The target is a bacterial protein of the nucleotidyltransferase family.

Target sequence: MVSLTHERVLAIALENATNRALLALLPKLDLPNCMLTAGCLFQTFWNVRSGRAAEWGIKDYDIAYFDEDLSWEAEDRVIARVRDACRHLGVNVEVRNQARVHLWYEAKFGAHYPQLKSVTEGIDRYLINSTCLGVDVVTGELYSTYGLEDLQNDVLSMNARNPQPVLFRRKADSYRERWPWLKVAG

Its site is largely helical. Aromatic residues such as W72, W104 and F109 lie among acidic ones (D60, E73, D76) and basic ones (K108, R170, K171, R178). The binder is a 63-residue minibinder.

Starting sequence: LKNLTPAQRKKARKMAKRFIRFLFPDGDSEYSANSAGSLMASGEMTDAELGRRLRLYLRKELQ

In silico complex, binder last:
């Protein structure tokens, strides 16, 4: 059996019309180091794999960028600009400057989080190995922290680079509500 | 958080509003599934802890 490839995951991600629209639109906004990340990628994969509509059950589209201007106001302007540009898509977009995550992560989640140096460092610290995915909006290339084995095997494993057992389990359980065939490791 | 200027107070109000939306999201983005609303419904987050987290958030941005 041929192993799952970056090209195949990208092809599946593009079956989602919202993903296609975002990847066409986001480069025009000229956001620094911008990636479409996480949920909209692996949830599309899970949908297509299980014979569901590509966009089924996807409520949020995660957009990450990296700007050294750490001000709250600069991020707030980017959030507003992206939401205005995406309003016609009728979906919720979550836009975050990855350089600022450490300023709010502990307040939201109760755990320490280091200051990031790139978008990919943020992806590397997502809670679940198979969710550590991103597509560069300029190059169209898929980034994967751990490769694609867990995604291919329908496995939800805790990410050892950000080991948060309680947060991991809640996130994994929330995904299994829509995709109950996913397997939680450990 | 004492002695905020009028500009800092206006910023704090905007930040608190956005943070509340952040705590009670409508979806399940990478950061949403462990929302404060979910934790409060399960009894895992108290009003005092929520207040403490809001103050932590504001402190990191206003100092």
């Amino acid at each position: 059996m041929v192993s799952l490839t970056h090209e195949r995951v990208l092809a599946i991600a593009l079956e989602n019309a919202t993903n296609r629209a975002l990847l066409a639109l986001l480069p025009k906004l000229d956001l620094p180091n911008c990636m479409l990340t996480a949920g909209c990628l692996f949830q599309t994969f899970w949908n297509v794999r299980s014979g569901r509509a590509a966009e089924w059950g996807i409520k949020d589209y995660d957009i990450a960028y990296f700007d050294e201007d750490l001000s709250w106001e600069a991020e707030d302007r980017v959030i507003a600009r992206v939401r205005d540009a995406c309003r016609h898509l009728g979906v919720n977009v979550e836009v975050r400057n990855q350089a600022r995550v450490h300023l709010w992560y502990e307040a939201k989640f109760g755990a320490h989080y280091p200051q990031l140096k790139s978008v990919t460092e943020g992806i590397d610290r997502y809670l679940i190995n198979s969710t550590c995915l991103g597509v560069d909006v300029v190059t169209g290339e898929l980034y994967s922290t751990y490769g694609l084995e867990d995604l291919q095997n329908d496995v939800l494993s805790m990410n050892a680079r950000n080991p948060q057992p309680v947060l991991f389990r809640r996130k994994a359980d929330s995904y299994r509500e829509r995709w109950p065939w996913l397997k939680v490791a450990g | 958080l004492k002695n905020l200027t009028p500009a800092q107070r206006k910023k704090a109000r905007k930040m608190a509003k956005r943070f509340i939306r952040f705590l009670f999201p409508d979806g399940d983005s990478e950061y949403s599934a462990n929302s404060a609303g979910s934790l409060m419904a399960s009894g895992e987050m108290t009003d005092a802890e929520l207040g403490r987290r809001l103050r932590l958030y504001l402190r990191k941005e206003l100092q």

Each candidate changes the parent, the best design so far. All structures and binding effects are computed estimates that await experimental confirmation.

## Candidate 1

The A33->I form is predicted to bind far better than the starting design and becomes the parent. This loop residue rests against target K171 before and after. The larger isoleucine plausibly covers more of the lysine's hydrocarbon stem.

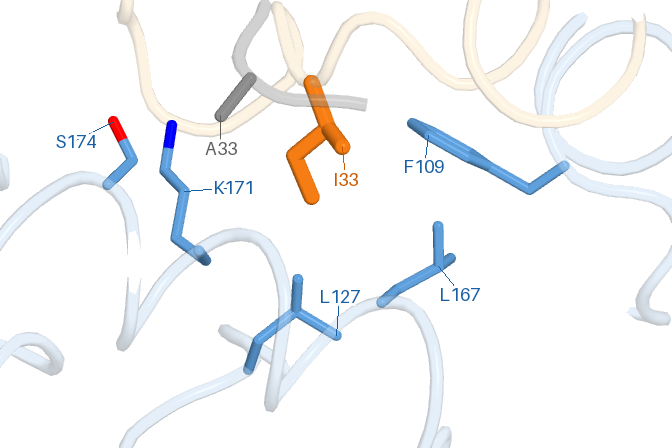
A33->I, with the old side chain gray, the new one orange and target residues, including F109, L167 and K171, blue. The close-ups each come from a single predicted structure, whose polar contacts are dashed; some don't hold up in repeat predictions, and the text doesn't count them.

## Candidate 2

For D28->Y, predicted affinity is far lower than the parent's. The loop aspartate forms a salt bridge with target R178 and backbone hydrogen bonds to target D60 and K171. Tyrosine replaces charge with bulk, which may explain why the binder cannot be placed reliably.

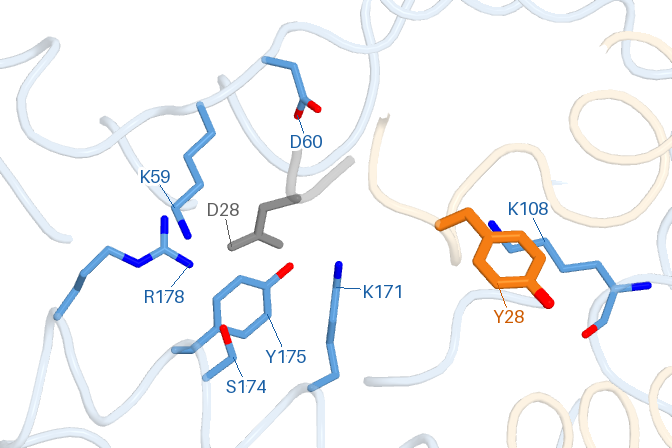
D28->Y laid onto the parent's pose, near target D60, K171 and R178.

## Candidate 3

Swapping in S32->G is expected to weaken binding. Either residue only grazes the target, but neighbouring D28 and S29 lose backbone hydrogen bonds to target K171 and D60, respectively. Glycine may loosen the loop.

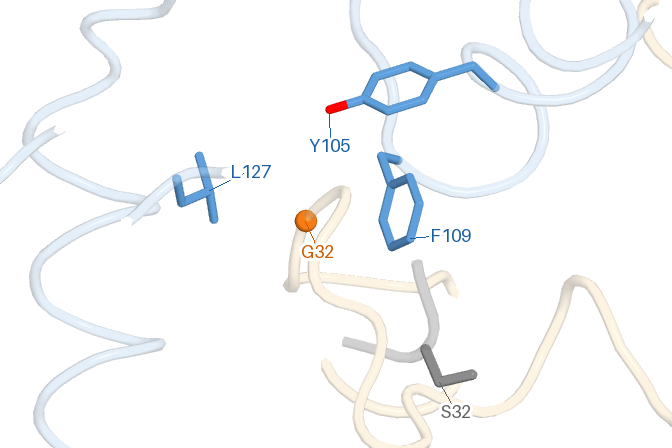
S32->G beside target Y105, F109 and L127.

## Candidate 4

The K11->V + R18->E + Y31->L form performs far worse than the parent in prediction. Helix 1 gives up salt bridges from positions 11 and 18 to target E73, E75 and D76, although E18 pairs with target R96 and K14 with target D76. In the loop, L31 shifts from target W104 toward D62 and E94. No single change can be blamed.

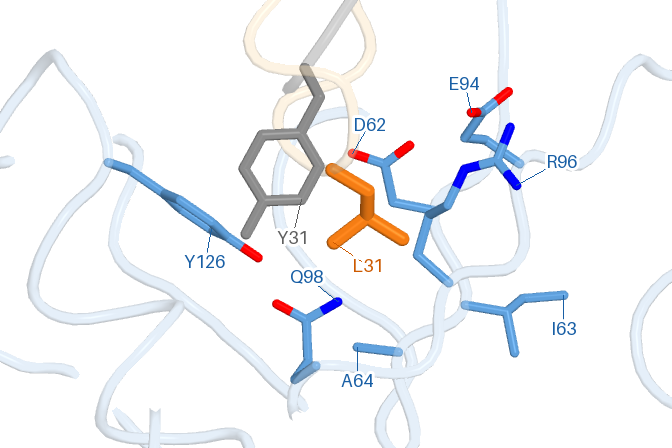
Y31->L among target D62, E94, R96 and Q98.

## Candidate 5

Computed affinity falls sharply with F22->V. The helix 1 phenylalanine lies against target R96, W104 and K108. Valine is probably too short to fill that space, and no dependable binding arrangement emerges.

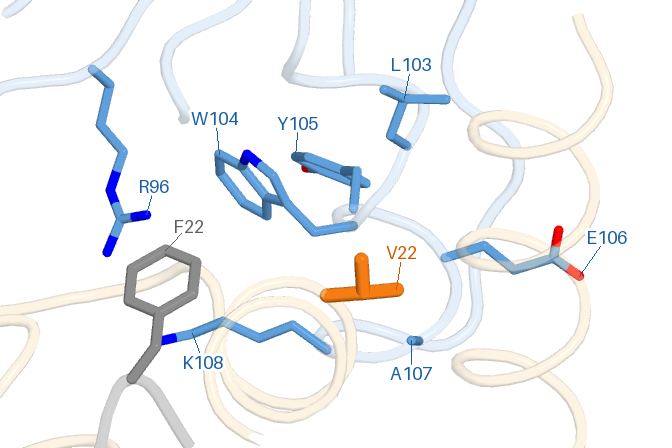
F22->V laid onto the parent's pose, near target R96, W104 and K108.

## Candidate 6

Introducing Y31->V is expected to leave binding about the same, and the parent stays. Tyrosine hydrogen-bonds to target Q98 and touches V101, W104 and Y105, whereas valine keeps no lasting contact. The contacts do not explain why this costs so little.

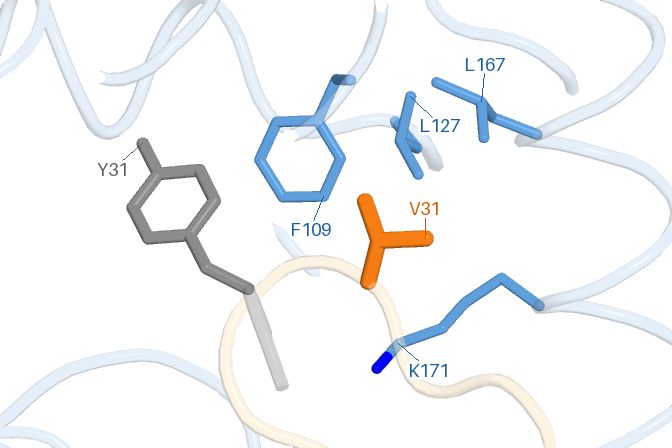
Y31->V with target F109, L127, L167 and K171.

## Candidate 7

The D28->Q + E30->S + R53->E form is modelled as binding far worse than the parent. Q28 loses the salt bridge to target R178, and S30 trades target D62, Y126 and L127 for Q43 and K171. On helix 3, E53 loses arginine's hydrogen bonds to the target backbone at A107 and K108, bonds a carboxylate cannot donate. Any of these losses could contribute.

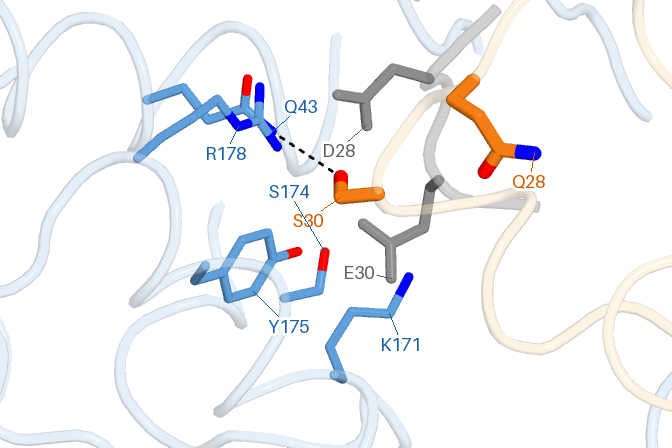
D28->Q + E30->S near target Q43, K171 and R178.

## Candidate 8

With K11->Y + K14->V, predicted affinity is lower. These helix 1 lysines touch target E73 and W72, respectively, and neither replacement holds a contact. Losing the salt bridges from K11 to target E73 and from R18 to target D76 probably adds to the cost.

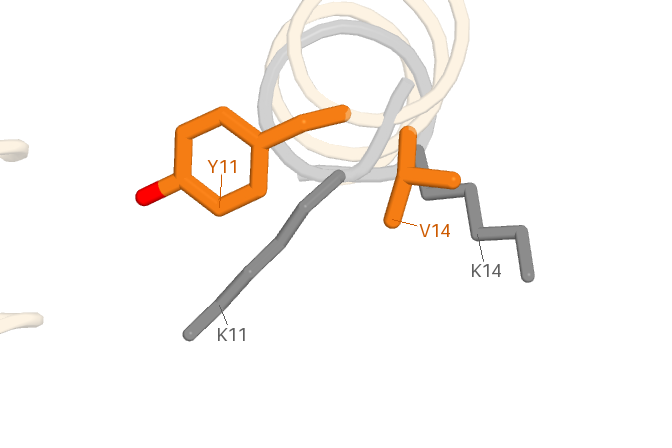
K11->Y + K14->V, with no target residue close enough to draw.

## Candidate 9

Swapping in D28->W is expected to give a much weaker binder. As with tyrosine, the placement becomes uncertain. A bulky neutral ring seems a poor substitute for a small anion facing target R178.

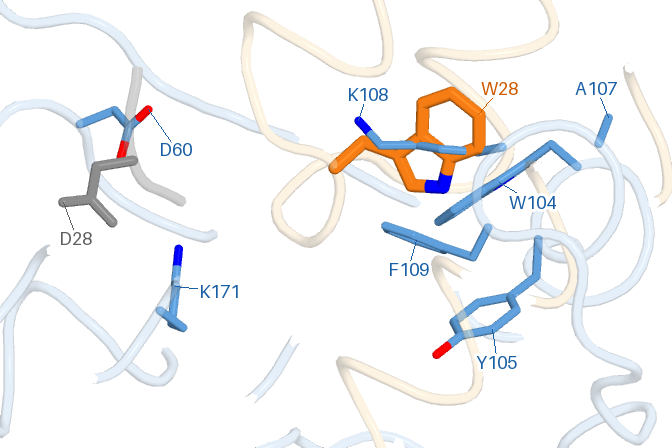
D28->W laid onto the parent's pose, near target D60, W104, K108 and K171.

## Candidate 10

The L23->M + N34->P form is predicted to outperform the parent, and both changes carry forward. M23 keeps leucine's contact with target K108, while P34 meets target R170 where asparagine had no steady partner. Proline may also stiffen the loop, though its effect is not isolated.

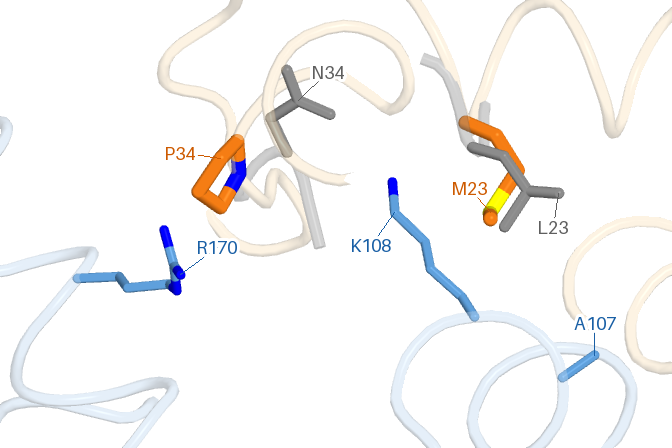
L23->M + N34->P beside target A107, K108 and R170.

## Candidate 11

For R21->E + E30->P + L54->V, computed affinity is higher, making this the parent. P30 gives up glutamate's hydrogen bonds but nestles against target A38, D62 and Y126, and adjacent S29 gains a hydrogen bond to target E94. Positions 21 and 54 make no steady target contact before or after. A better-shaped loop is plausible, but indirect help from the helices is possible too.

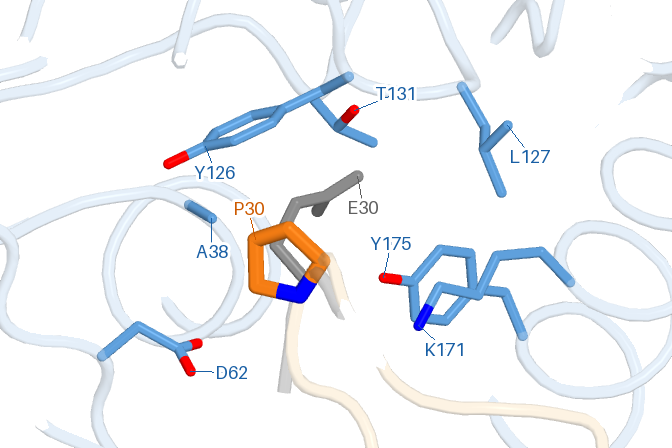
E30->P among target A38, D62 and Y126.

## Candidate 12

Introducing F22->Q + D28->E is expected to weaken binding. Q22 still reaches target R96 but loses the ring's packing against W104 and K108. E28 retains the salt bridge to target R178, yet neighbouring S29 lets go of target D60 and E94. Either the missing ring or the longer acid could be responsible.

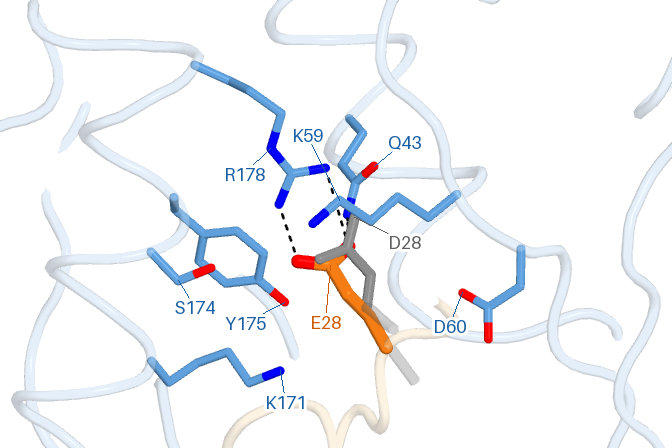
D28->E near target Q43, K59, D60 and R178.

## Candidate 13

The M15->G + D28->N + S32->K form fares far worse than the parent in prediction, with no trustworthy placement. Glycine removes the side chain resting on target W72, asparagine neutralizes the partner of target R178, and lysine adds positive charge near target K171. Each is a plausible liability.

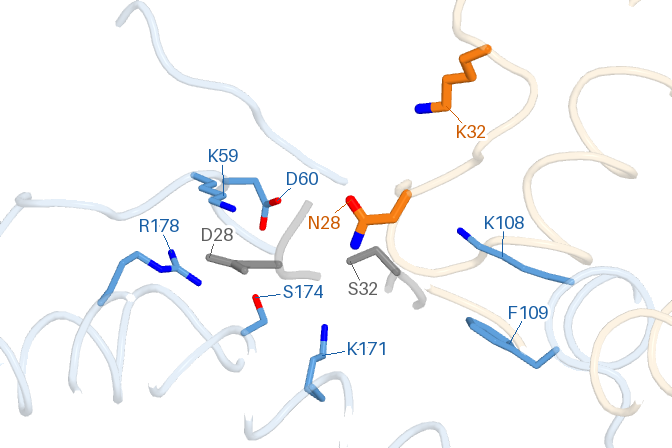
D28->N + S32->K laid onto the parent's pose, near target D60, K171 and R178.

## Candidate 14

Predicted affinity drops with M23->D + I33->F + E61->N. D23 leaves target K108 to pair with R96, while neighbouring F22 loses target W104 and K108. F33 adds contact with target S174, and N61 replaces a salt bridge to target R100 with a hydrogen bond. Disturbed packing around F22 is one possible cause.

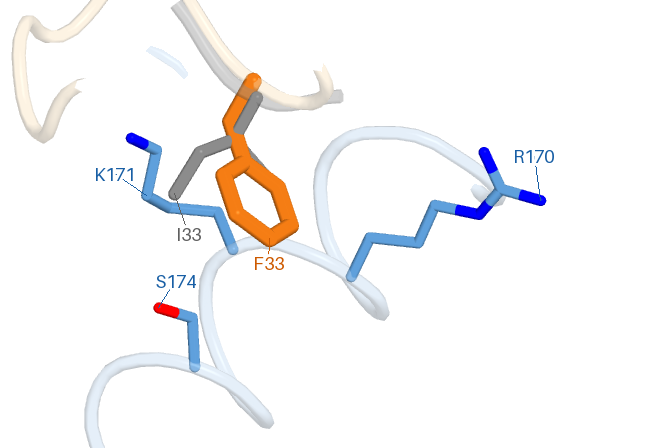
I33->F beside target R170, K171 and S174.

## Candidate 15

Swapping in R18->L + Y31->H is expected to weaken binding greatly, and the bound geometry is unresolved. Leucine cannot keep arginine's salt bridge to target D76, and histidine may fit poorly against target V101 and W104. Since an earlier parent tolerates valine at 31, suspicion leans toward position 18, without proof.

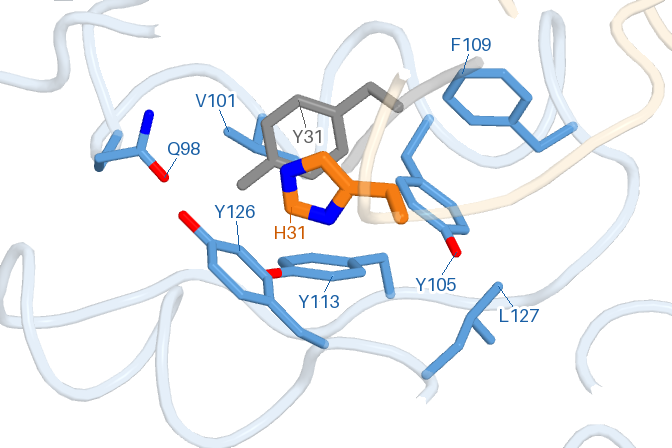
Y31->H among target Q98, V101, Y105 and F109.

## Candidate 16

The P25->A + R52->K form is predicted to bind better than the parent and replaces it. Neither position, in the loop and helix 3 respectively, holds a target contact before or after. Elsewhere, I33 gains target L167 and P34 forms a backbone hydrogen bond to target R170, so the benefit appears indirect.

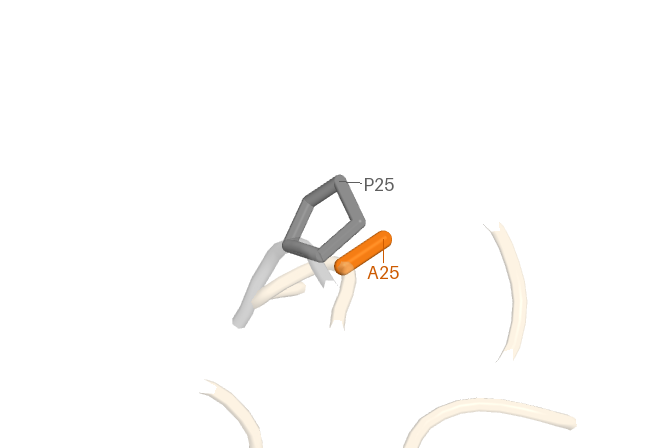
P25->A, with no target residue near enough to show.

## Candidate 17

For S38->E + G51->A, computed affinity is similar, and the parent is retained. These positions on helices 2 and 3 have no steady target partners in either form. Gains and losses in the loop's contacts may offset each other.

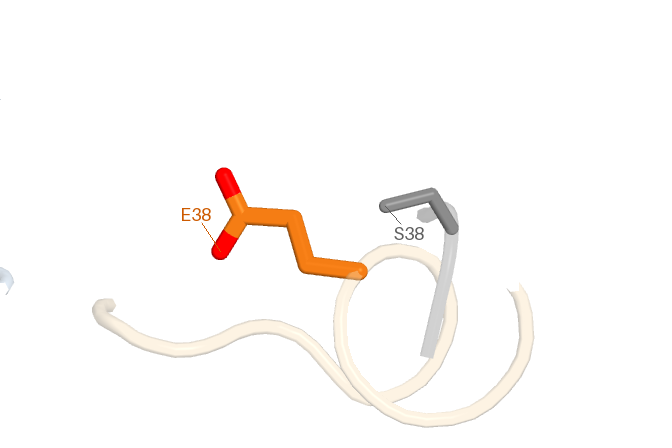
S38->E, with no target residue in drawing range.

## Candidate 18

Introducing F22->V into the current parent is expected to weaken binding. Valine preserves the backbone hydrogen bond to target K108 but loses the packing against R96, W104 and K108. This again suggests that the side chain itself matters.

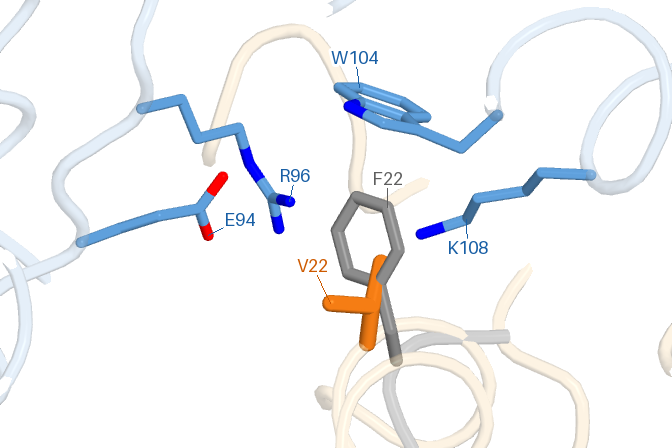
F22->V near target E94, R96, W104 and K108.

## The resulting design

Candidate 16 is the best overall, with a confidently modelled interface and far better predicted binding than the start. It carries R21->E + L23->M + P25->A + E30->P + A33->I + N34->P + R52->K + L54->V.

Final sequence: LKNLTPAQRKKARKMAKRFIEFMFADGDSPYSIPSAGSLMASGEMTDAELGKRVRLYLRKELQ

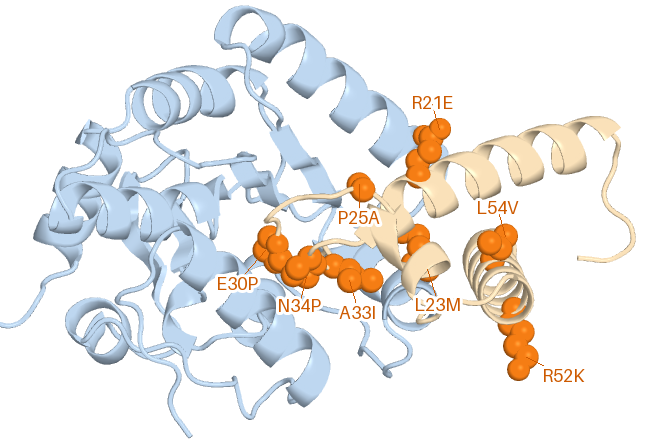
The final complex, with the target pale blue, the binder pale orange and side chains that differ from the start as orange spheres.

On helix 1, the predictions favor an aromatic F22 against target R96, W104 and K108, and positive K11 and R18 facing target E73 and D76. In the loop they favor a short acid at 28 for target R178 and a branched hydrophobic I33, the only improvement isolated to one change. Prolines at 30 and 34 appear to suit the surfaces around target Y126 and R170, though each arrives with other changes. On helix 3, R53 donates hydrogen bonds to the target backbone and E61 pairs with target R100.

The predictions disfavor bulky aromatics at 28, valine at 22, glycine at 32 and combinations that remove helix 1's salt bridges. Abundant contacts alone do not make a residue essential: Y31 can give way to valine with little predicted effect, whereas F22 cannot.